# Designing a minibinder against a bacterial isomerase

The surface this binder covers brings together two distant parts of the target's chain: a run of strand and loop leading into a helix, and a helix and loop near the C-terminus. It mixes charged, aromatic and aliphatic side chains. The target is bacterial 1-(5-phosphoribosyl)-5-[(5-phosphoribosylamino)methylideneamino] imidazole-4-carboxamide isomerase, and the binder is a helical protein of 69 residues.

Target: MNNQFKIVPALDIIDGKCVRLFKGDYSKKTIYNKDPVDLAKFFLNNGFELLHMVDLDGAKNGHPVNLSTLEKIAKTGIKIEFGGGLRTKKDLQKVNDCGANFLILGSSLLTNIEEIKSWESDFKNKLVAGIDSKNNMVCTHGWESESQFSISTVLKKISGINFSHLICTDINKDGTLKGPNFKQLKEISNLCDIPIFASGGVSNIDDIKKLKQLKNGITGVIVGKAFYEGKIKIEEMLKC

Starting binder: MSKKELREIRKDMVEAYESGKLSEEAALNAFVDKLEAEGLSSIEQLFYYQDASAAFSEGPEALRALIYK

Predicted structure:
């Protein structure tokens, strides 16, 4: 496994465009880029290895939607972790066939754990756990439904599955530009040995440096709003 | 696109926002649409968007300075 700390640009997709939602509200979107294929080429040419792609139409509808965009981005040669609406083996197969390198499972972690175990052999080393939380309680179905499970309980439930990595999002921090939940990330890293990608709240390059300094299982960071809104320059990310 | 053309497009965006005609988000979206109509690439549009977005977050003096940047 590569021990290098990864900075992973985020692409949230609605109708083939890179967007940002205000607090998950589909009626309050900003369009960052109308050509995510060009954006993917830009990141690849600058030396980024992996994109974090979220199919927001897929998340809303409960099945993958932006597959044409995924396929075009994959043809650039950049690696893709893809999430949003992955609920069935058929969903995973479609996304895998379109060229995703990693398959992010969110809501299905709580509802389909035994079925996910059966998918391991078909998607070896490609499954990723997306753990989205609010006040330390795991959320499902577009972040508006708090589950009855704490983060630690969910980590125990998934411990038998060979995930490539976890993506840990504090919903209260996402899109705020007020810094990651460093305390929560450190707590999660003490509860499991799975590599962790931090998500939510990154506001400047010092946040990324601080995450990198945690070292204890935090092996990457997903960067979205701070980049698109000019708070972090691409040169700063490349130097980290 | 000429520096004069960019200045006018930026001025239009800032005036639409400061007059209350458009919200920040609507003004930025209209700004990017004008850049696209002028033939700028999607990456050029993103970089100009970044400068504008940063200026909005910094305040009125930064917005005025953006027009002439």
């Amino acid at each position: 496994m590569n021990n290098q700390f990864k900075i992973v640009p985020a692409l949230d997709i609605i109708d083939g465009k890179c967007v940002r939602l205000f607090k998950g509200d589909y009626s309050k979107k900003t369009i960052y880029n109308k050509d995510p294929v060009d954006l993917a080429k830009f990141f690849l040419n600058n030396g980024f290895e992996l994109l974090h792609m979220v199919d927001l139409d897929g998340a809303k509808n409960g099945h993958p939607v932006n597959l044409s965009t995924l396929e075009k981005i994959a043809k650039t040669g950049i690696k893709i972790e893809f999430g949003g609406g992955l609920r069935t083996k058929k969903d995973l197969q479609k996304v895998n066939d379109c060229g995703a390198n990693f398959l992010i499972l969110g809501s299905s972690l709580l509802t389909n754990i035994e079925e996910i175990k059966s998918w391991e052999s078909d998607f070896k080393n490609k499954l990723v756990a997306g753990i989205d939380s609010k006040n330390n309680m795991v959320c499902t179905h577009g972040w508006e439904s708090e589950s009855q499970f704490s983060i630690s309980t969910v980590l125990k439930k998934i411990s038998g599955i060979n995930f490539s990595h976890l993506i840990c999002t504090d919903i209260n921090k996402d899109g705020t530009l007020k810094g990651p939940n460093f305390k929560q990330l450190k707590e999660i890293s003490n509860l499991c040995d799975i590599p962790i990608f931090a998500s939510g709240g990154v506001s400047n390059i010092d946040d990324i440096k601080k995450l990198k300094q945690l070292k204890n299982g935090i092996t990457g960071v997903i960067v979205g709003k701070a980049f698109y809104e000019g708070k972090i320059k691409i040169e700063e990310m490349l130097k980290c | 696109m000429s520096k004069k053309e960019l200045r006018e497009i930026r001025k239009d965006m800032v005036e639409a926002y400061e007059s209350g005609k458009l919200s920040e988000e609507a003004a930025l979206n209209a700004f990017v649409d004008k850049l696209e109509a002028e033939g700028l690439s999607s990456i050029e549009q993103l970089f100009y968007y970044q400068d504008a977005s940063a200026a909005f977050s910094e305040g009125p003096e930064a917005l005025r300075a953006l027009i002439y940047k």

Every structure and outcome here is computed rather than measured. Each mutant carries substitutions in the binder and is compared with the working design, the best version so far.

## Glu36Arg

Q: Glu36, in the binder's second helix, forms a salt bridge with target Lys34. What does arginine do here?

A: Computed binding goes down sharply, and no reliable bound arrangement emerges. The charge reversal probably turns attraction to the lysine into repulsion.

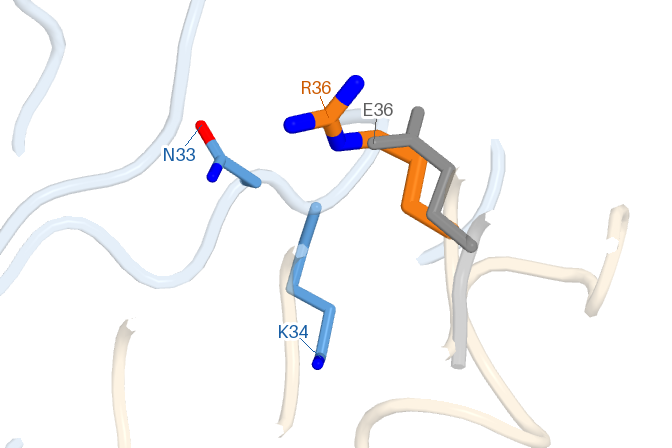
Glu36Arg beside target Asn33 and Lys34, with the old side chain gray, the new one orange and target residues blue. Throughout, dashed lines are the polar contacts of just the one model drawn; a bond that most other predictions lack is treated as absent in the text.

## Glu25Gln and Ala54Arg

Q: Glu25 in helix 2 grazes target Thr30, and Ala54 in helix 3 grazes target Glu229 and Lys231. How do glutamine and arginine, respectively, compare?

A: Predicted affinity is higher, and the pair enters the working design. Gln25 still only brushes Thr30, while Arg54 hydrogen-bonds to the backbone of target Gly230, despite the like charge of target Lys233 nearby. Binder Ser53 gains a bond to the target's Glu229 backbone, and binder Tyr49 leaves Thr30. The new bonds may explain the gain, though neither substitution is tested alone here.

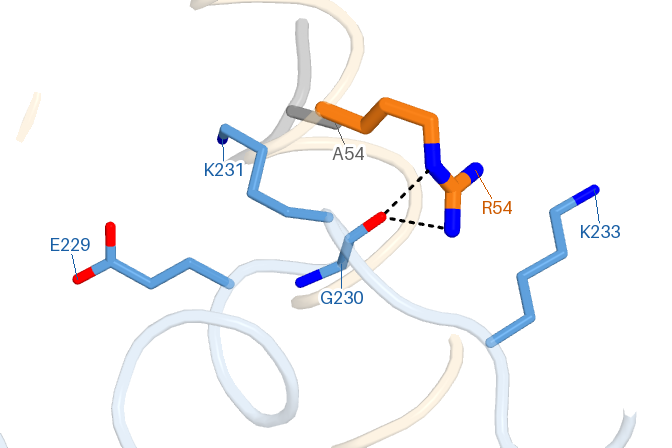
Ala54Arg with target Glu229, Gly230, Lys231 and Lys233.

## Ala27Gln and Ser42Asp

Q: Ala27 in helix 2 has no lasting target contact, while Ser42 in helix 3 hydrogen-bonds to target Asp38. What if they become glutamine and aspartate?

A: The mutant scores below the working design. Gln27 stays off the target, and Asp42 rests against target Lys34 without the Asp38 bond. That loss may outweigh new hydrogen bonds from binder Tyr49 and Ser53 to target Glu229.

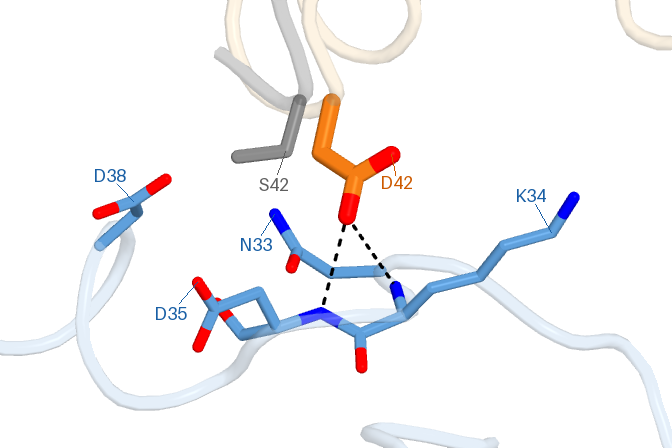
Ser42Asp with target Asn33, Lys34, Asp35 and Asp38.

## Ser53His

Q: Ser53, in helix 3, lies against target Glu229 and bonds to its backbone. How does histidine fare?

A: It comes out behind in the prediction. His53 still touches and hydrogen-bonds to Glu229, but no longer through that residue's backbone. The ring may be too bulky for such a close approach.

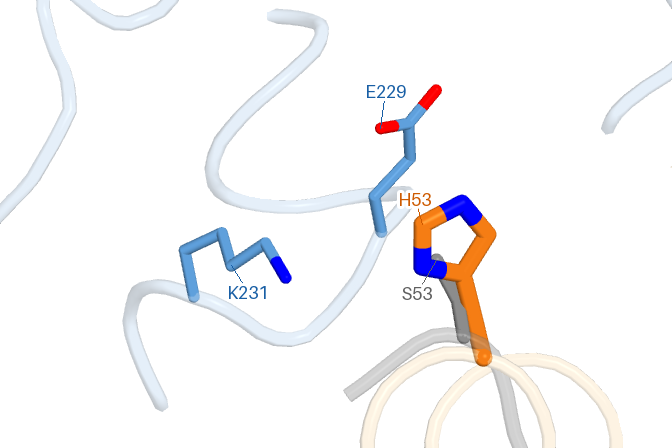
Ser53His with target Glu229 and Lys231.

## Ser42Glu

Q: Ser42 offers its hydroxyl to target Asp38. What happens with glutamate?

A: Predicted affinity is much lower, and the binder cannot be placed with confidence. Glutamate likely removes a hydrogen-bond donor while bringing negative charge toward Asp38.

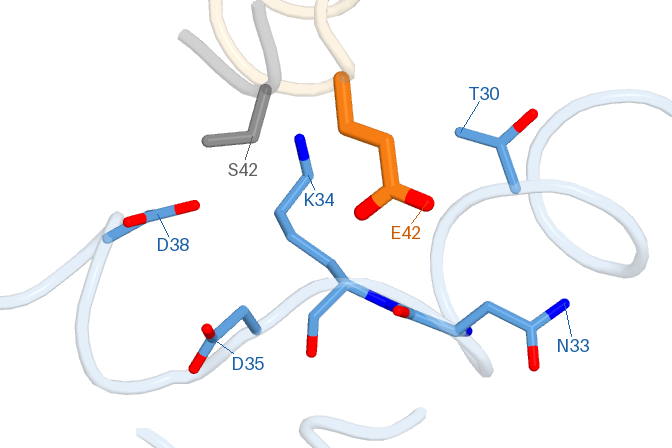
Ser42Glu with target Thr30, Asn33, Lys34, Asp35 and Asp38.

## Leu46Asp

Q: Leu46, in helix 3, sits against target Phe227. What is the effect of aspartate?

A: It is expected to hurt badly, leaving no dependable model of the complex. Burying a carboxylate against an aromatic ring is probably costly.

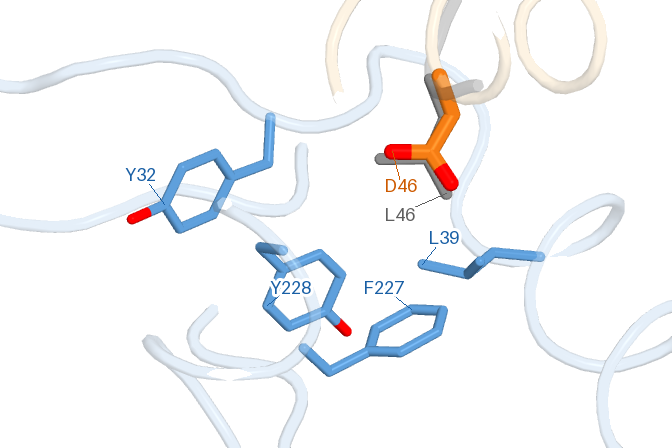
Leu46Asp, laid onto the earlier design's pose, with target Tyr32, Leu39, Phe227 and Tyr228.

## Leu46Val

Q: And if Leu46 meets target Phe227 as a valine?

A: This mutant scores far below the working design, again without a trustworthy placement. Hydrophobicity alone seems insufficient: valine is shorter and less suited to a helix.

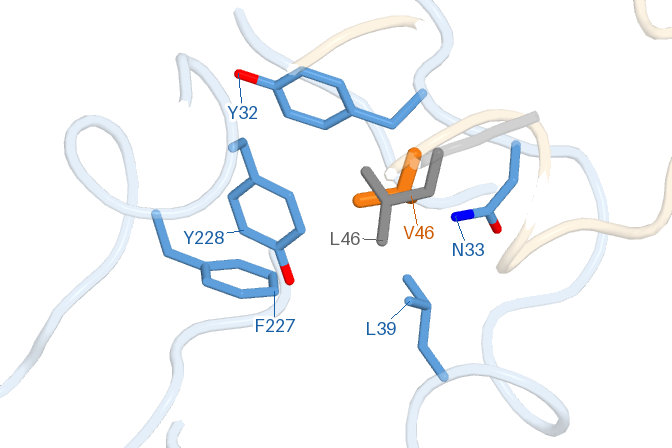
Leu46Val with target Tyr32, Asn33, Leu39, Phe227 and Tyr228.

## Asp33Asn and Ser42Phe

Q: Asp33 in helix 2 lightly touches target Lys34 in the working design, and Ser42 bonds to target Asp38. What follows from asparagine and phenylalanine?

A: Computed binding goes down. Asn33 loses contact, Phe42 lies against target Leu21, Lys34 and Leu39, and the binder shifts. Binder Gln45 gains a hydrogen bond to Lys34, while binder Glu36 stops packing against it. The ring's contacts may not repay the lost Asp38 bond, but either substitution could contribute.

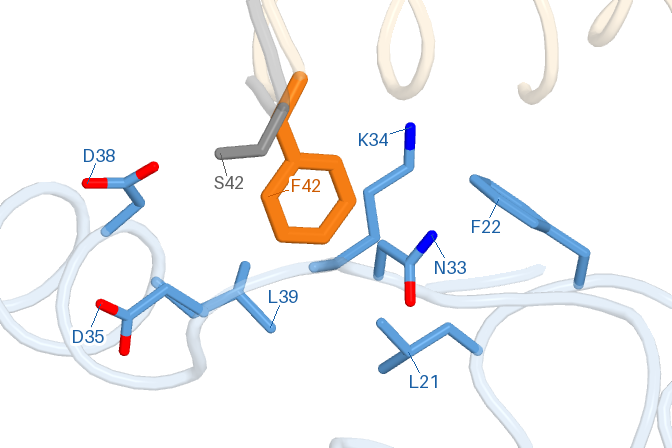
Ser42Phe with target Leu21, Phe22, Asn33, Lys34, Asp35, Asp38 and Leu39.

## Gln25Arg

Q: Gln25 only skims target Thr30. What does arginine bring?

A: Predicted affinity is lower. Arg25 reaches target Lys28, and binder Asn29 and Tyr49 gain contacts with the neighboring target strand, but binder Ser53 loses its bond to the Glu229 backbone. Positive charge may be unwelcome beside this lysine-rich stretch.

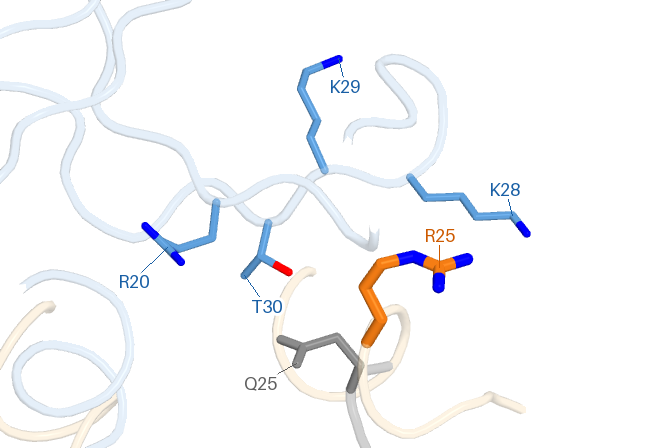
Gln25Arg with target Arg20, Lys28, Lys29 and Thr30.

## Glu36Val

Q: Glu36 both lies along target Lys34 and pairs with its charge. How does valine compare?

A: It comes out far behind in the prediction. Val36 hardly reaches the lysine. Since a neutral residue also loses, the salt bridge itself appears important.

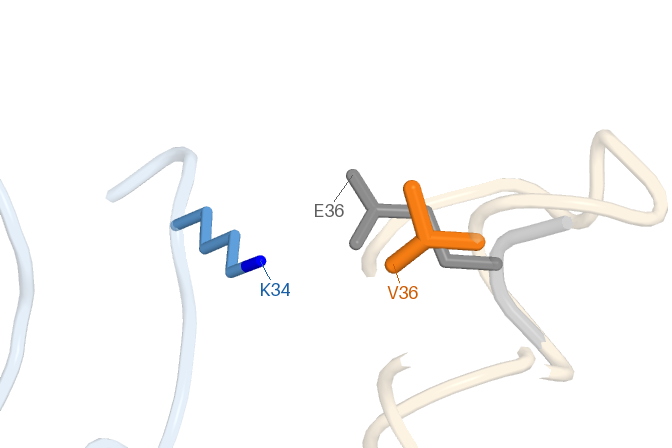
Glu36Val with target Lys34.

## Arg54Gln

Q: Arg54 bonds to the backbone of target Gly230, close to target Lys233. What changes with glutamine?

A: Computed binding goes down steeply. Gln54 only brushes target Gly230 and Lys231, and binder Ser53 loses its backbone partner, although binder Leu46 and Tyr49 gain contacts. Arginine's reach seems worth the nearby like charge, which suggests it contributed to the earlier paired gain.

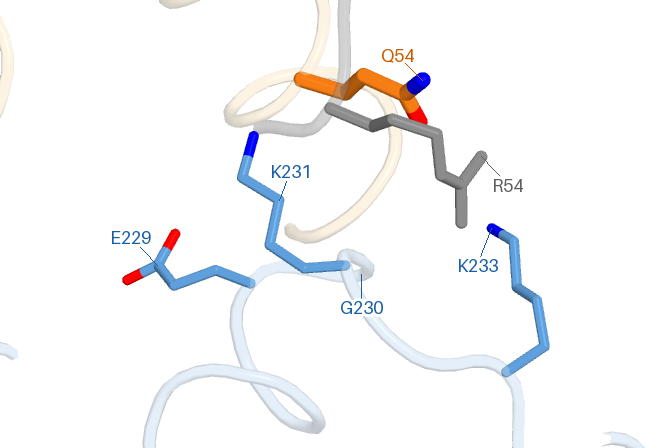
Arg54Gln with target Glu229, Gly230, Lys231 and Lys233.

## Ser42Asp

Q: What if Ser42, the partner of target Asp38, becomes aspartate with no other change?

A: The substitution is expected to hurt. Asp42 touches target Asn33 and Lys34 and bonds to the Asp35 backbone, but sits near the like charge of Asp38. Trading a hydrogen bond for repulsion is the likely cost, and could also account for the result with Ala27Gln.

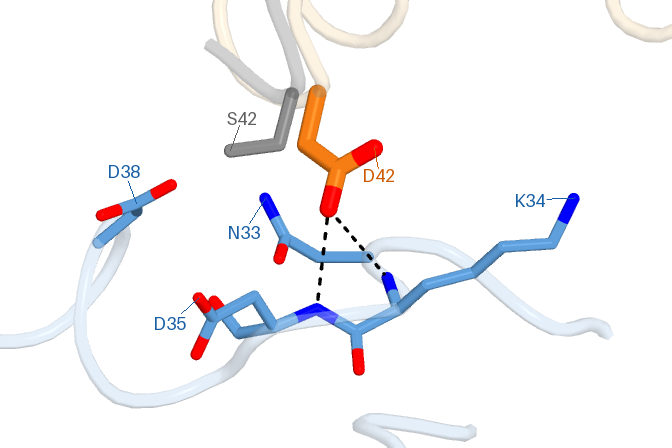
Ser42Asp with target Asn33, Lys34, Asp35 and Asp38.

## Ser57Ala

Q: Ser57, in helix 3, hydrogen-bonds to target Lys231. How does alanine do?

A: It scores below the working design. Ala57 makes only a glancing contact with the lysine, so the missing hydroxyl is the probable cause.

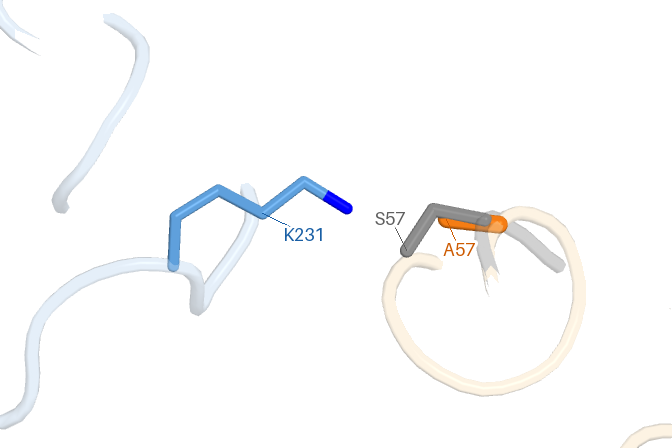
Ser57Ala with target Lys231.

## Asp33Tyr and Glu36Pro

Q: Asp33 grazes target Lys34, and Glu36 forms a salt bridge with it. What do tyrosine and proline do together?

A: Predicted affinity is far lower. Neither new residue holds a target contact, though binder Leu46 and Tyr49 gain some. Losing both acids and putting proline in a helix could each be responsible.

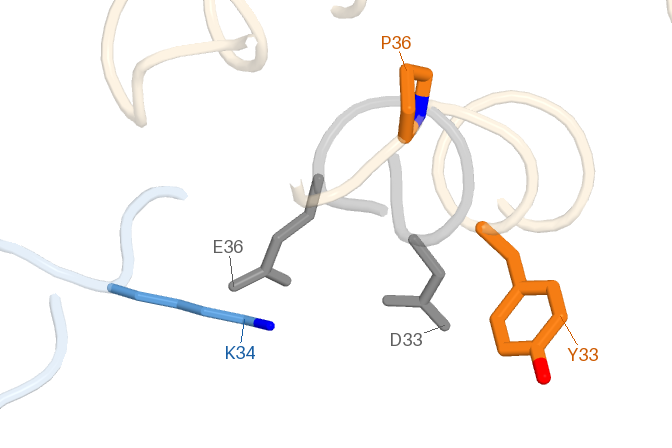
Glu36Pro and Asp33Tyr with target Lys34.

## Asn29Ser

Q: Asn29, in helix 2, makes faint contact with target Thr30. What about serine?

A: Computed binding goes up, and Ser29 joins the working design. It hydrogen-bonds to the backbone of target Ile31. Binder Gln25 now meets target Lys28 and Lys29, and binder Val32 meets target Tyr32, although binder Ser53 loses its backbone bond. The smaller side chain probably lets helix 2 settle against the strand.

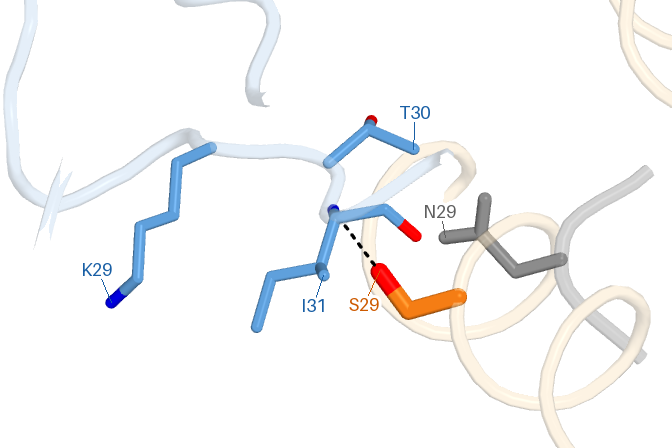
Asn29Ser with target Lys29, Thr30 and Ile31.

## Ser53His

Q: With Ser29 in place, Ser53 simply rests against target Glu229. How does histidine fare in this setting?

A: It comes out well behind in the prediction. His53 still touches Glu229, so the contacts do not explain the large drop. Crowding would fit both histidine results.

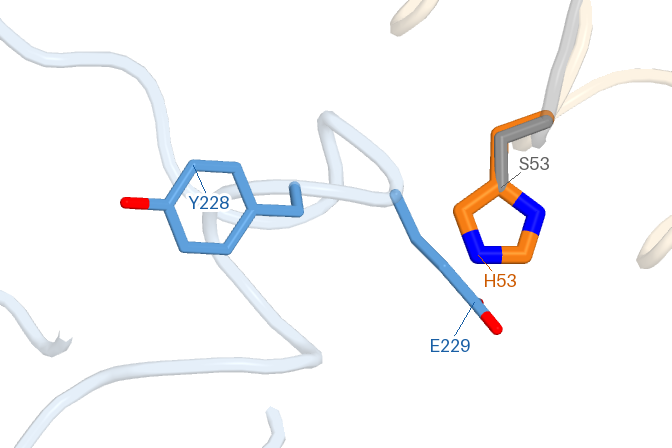
Ser53His with target Tyr228 and Glu229.

## Glu5Ile

Q: Glu5, in helix 1, has no persistent contact with the target. What does isoleucine do there?

A: The mutant scores above the working design and replaces it. Ile5 also stays clear of the target, so interface contacts offer no explanation.

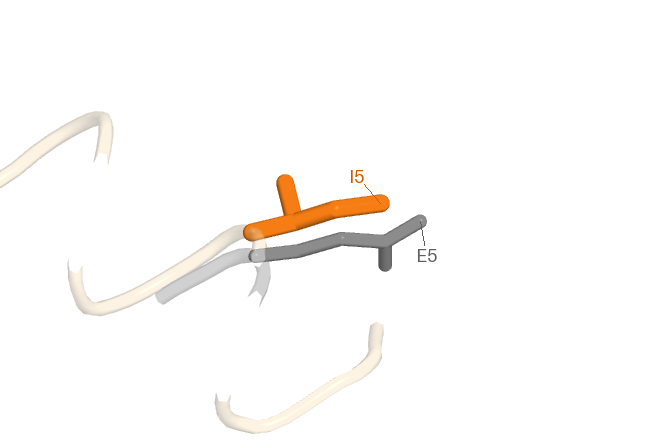
Glu5Ile, with no target residue close enough to draw.

## Ser42Lys and Gln50Ile

Q: Ser42 bonds to target Asp38 and, through a backbone hydrogen bond, to Asn33. Gln50 in helix 3 bonds to the backbone of target Phe227 and touches Tyr228 and Gly230. How do lysine and isoleucine compare?

A: Computed binding goes down heavily, with no credible bound arrangement. Lysine may be too long despite complementing Asp38, and isoleucine's side chain cannot hydrogen-bond. Their effects cannot be separated.

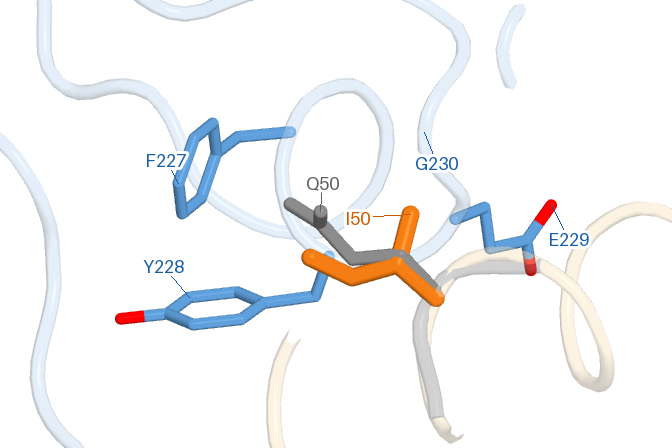
Gln50Ile, laid onto the earlier design's pose, with target Phe227, Tyr228, Glu229 and Gly230.

## The resulting design

The best design carries Glu5Ile, Glu25Gln, Asn29Ser and Ala54Arg. It scores far above the start, and its interface is predicted with confidence.

Final binder: MSKKILREIRKDMVEAYESGKLSEQAALSAFVDKLEAEGLSSIEQLFYYQDASRAFSEGPEALRALIYK

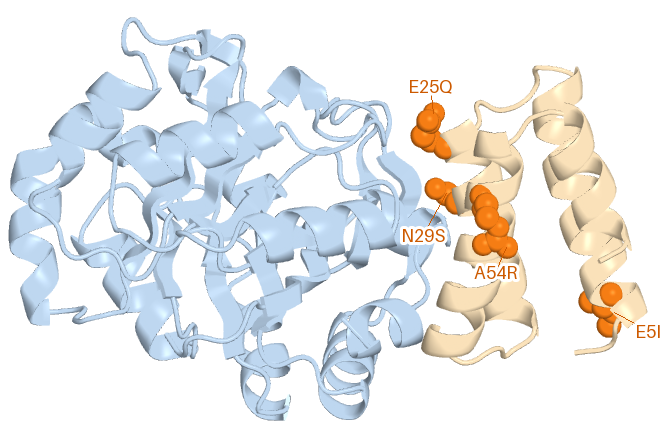
The whole final complex, with the target pale blue, the binder pale orange and side chains that differ from the start as orange spheres.

## What this target wants

The predictions favor a hydrophobic center on binder helix 3, with leucine at 46 against target Tyr32, Phe42, Phe227 and Tyr228. Binder Ile43, Phe47 and Tyr49 add packing, though they are never varied.

Around that center, they favor specific polar partners: Glu36 for target Lys34, Ser42 for target Asp38, and Ser57 for target Lys231. Binder Ser29 and Arg54 bond to the target backbone at Ile31 and Gly230. Binder Gln50 bonds to the Phe227 backbone and binder Asp33 pairs with Lys34 in the final model, but neither is tested alone.

The predictions argue against removing the acid at binder position 36, putting aspartate or valine at 46, and shortening Arg54 to glutamine. They also disfavor arginine at 25, alanine at 57, histidine at 53, and acidic or probably bulky residues at 42.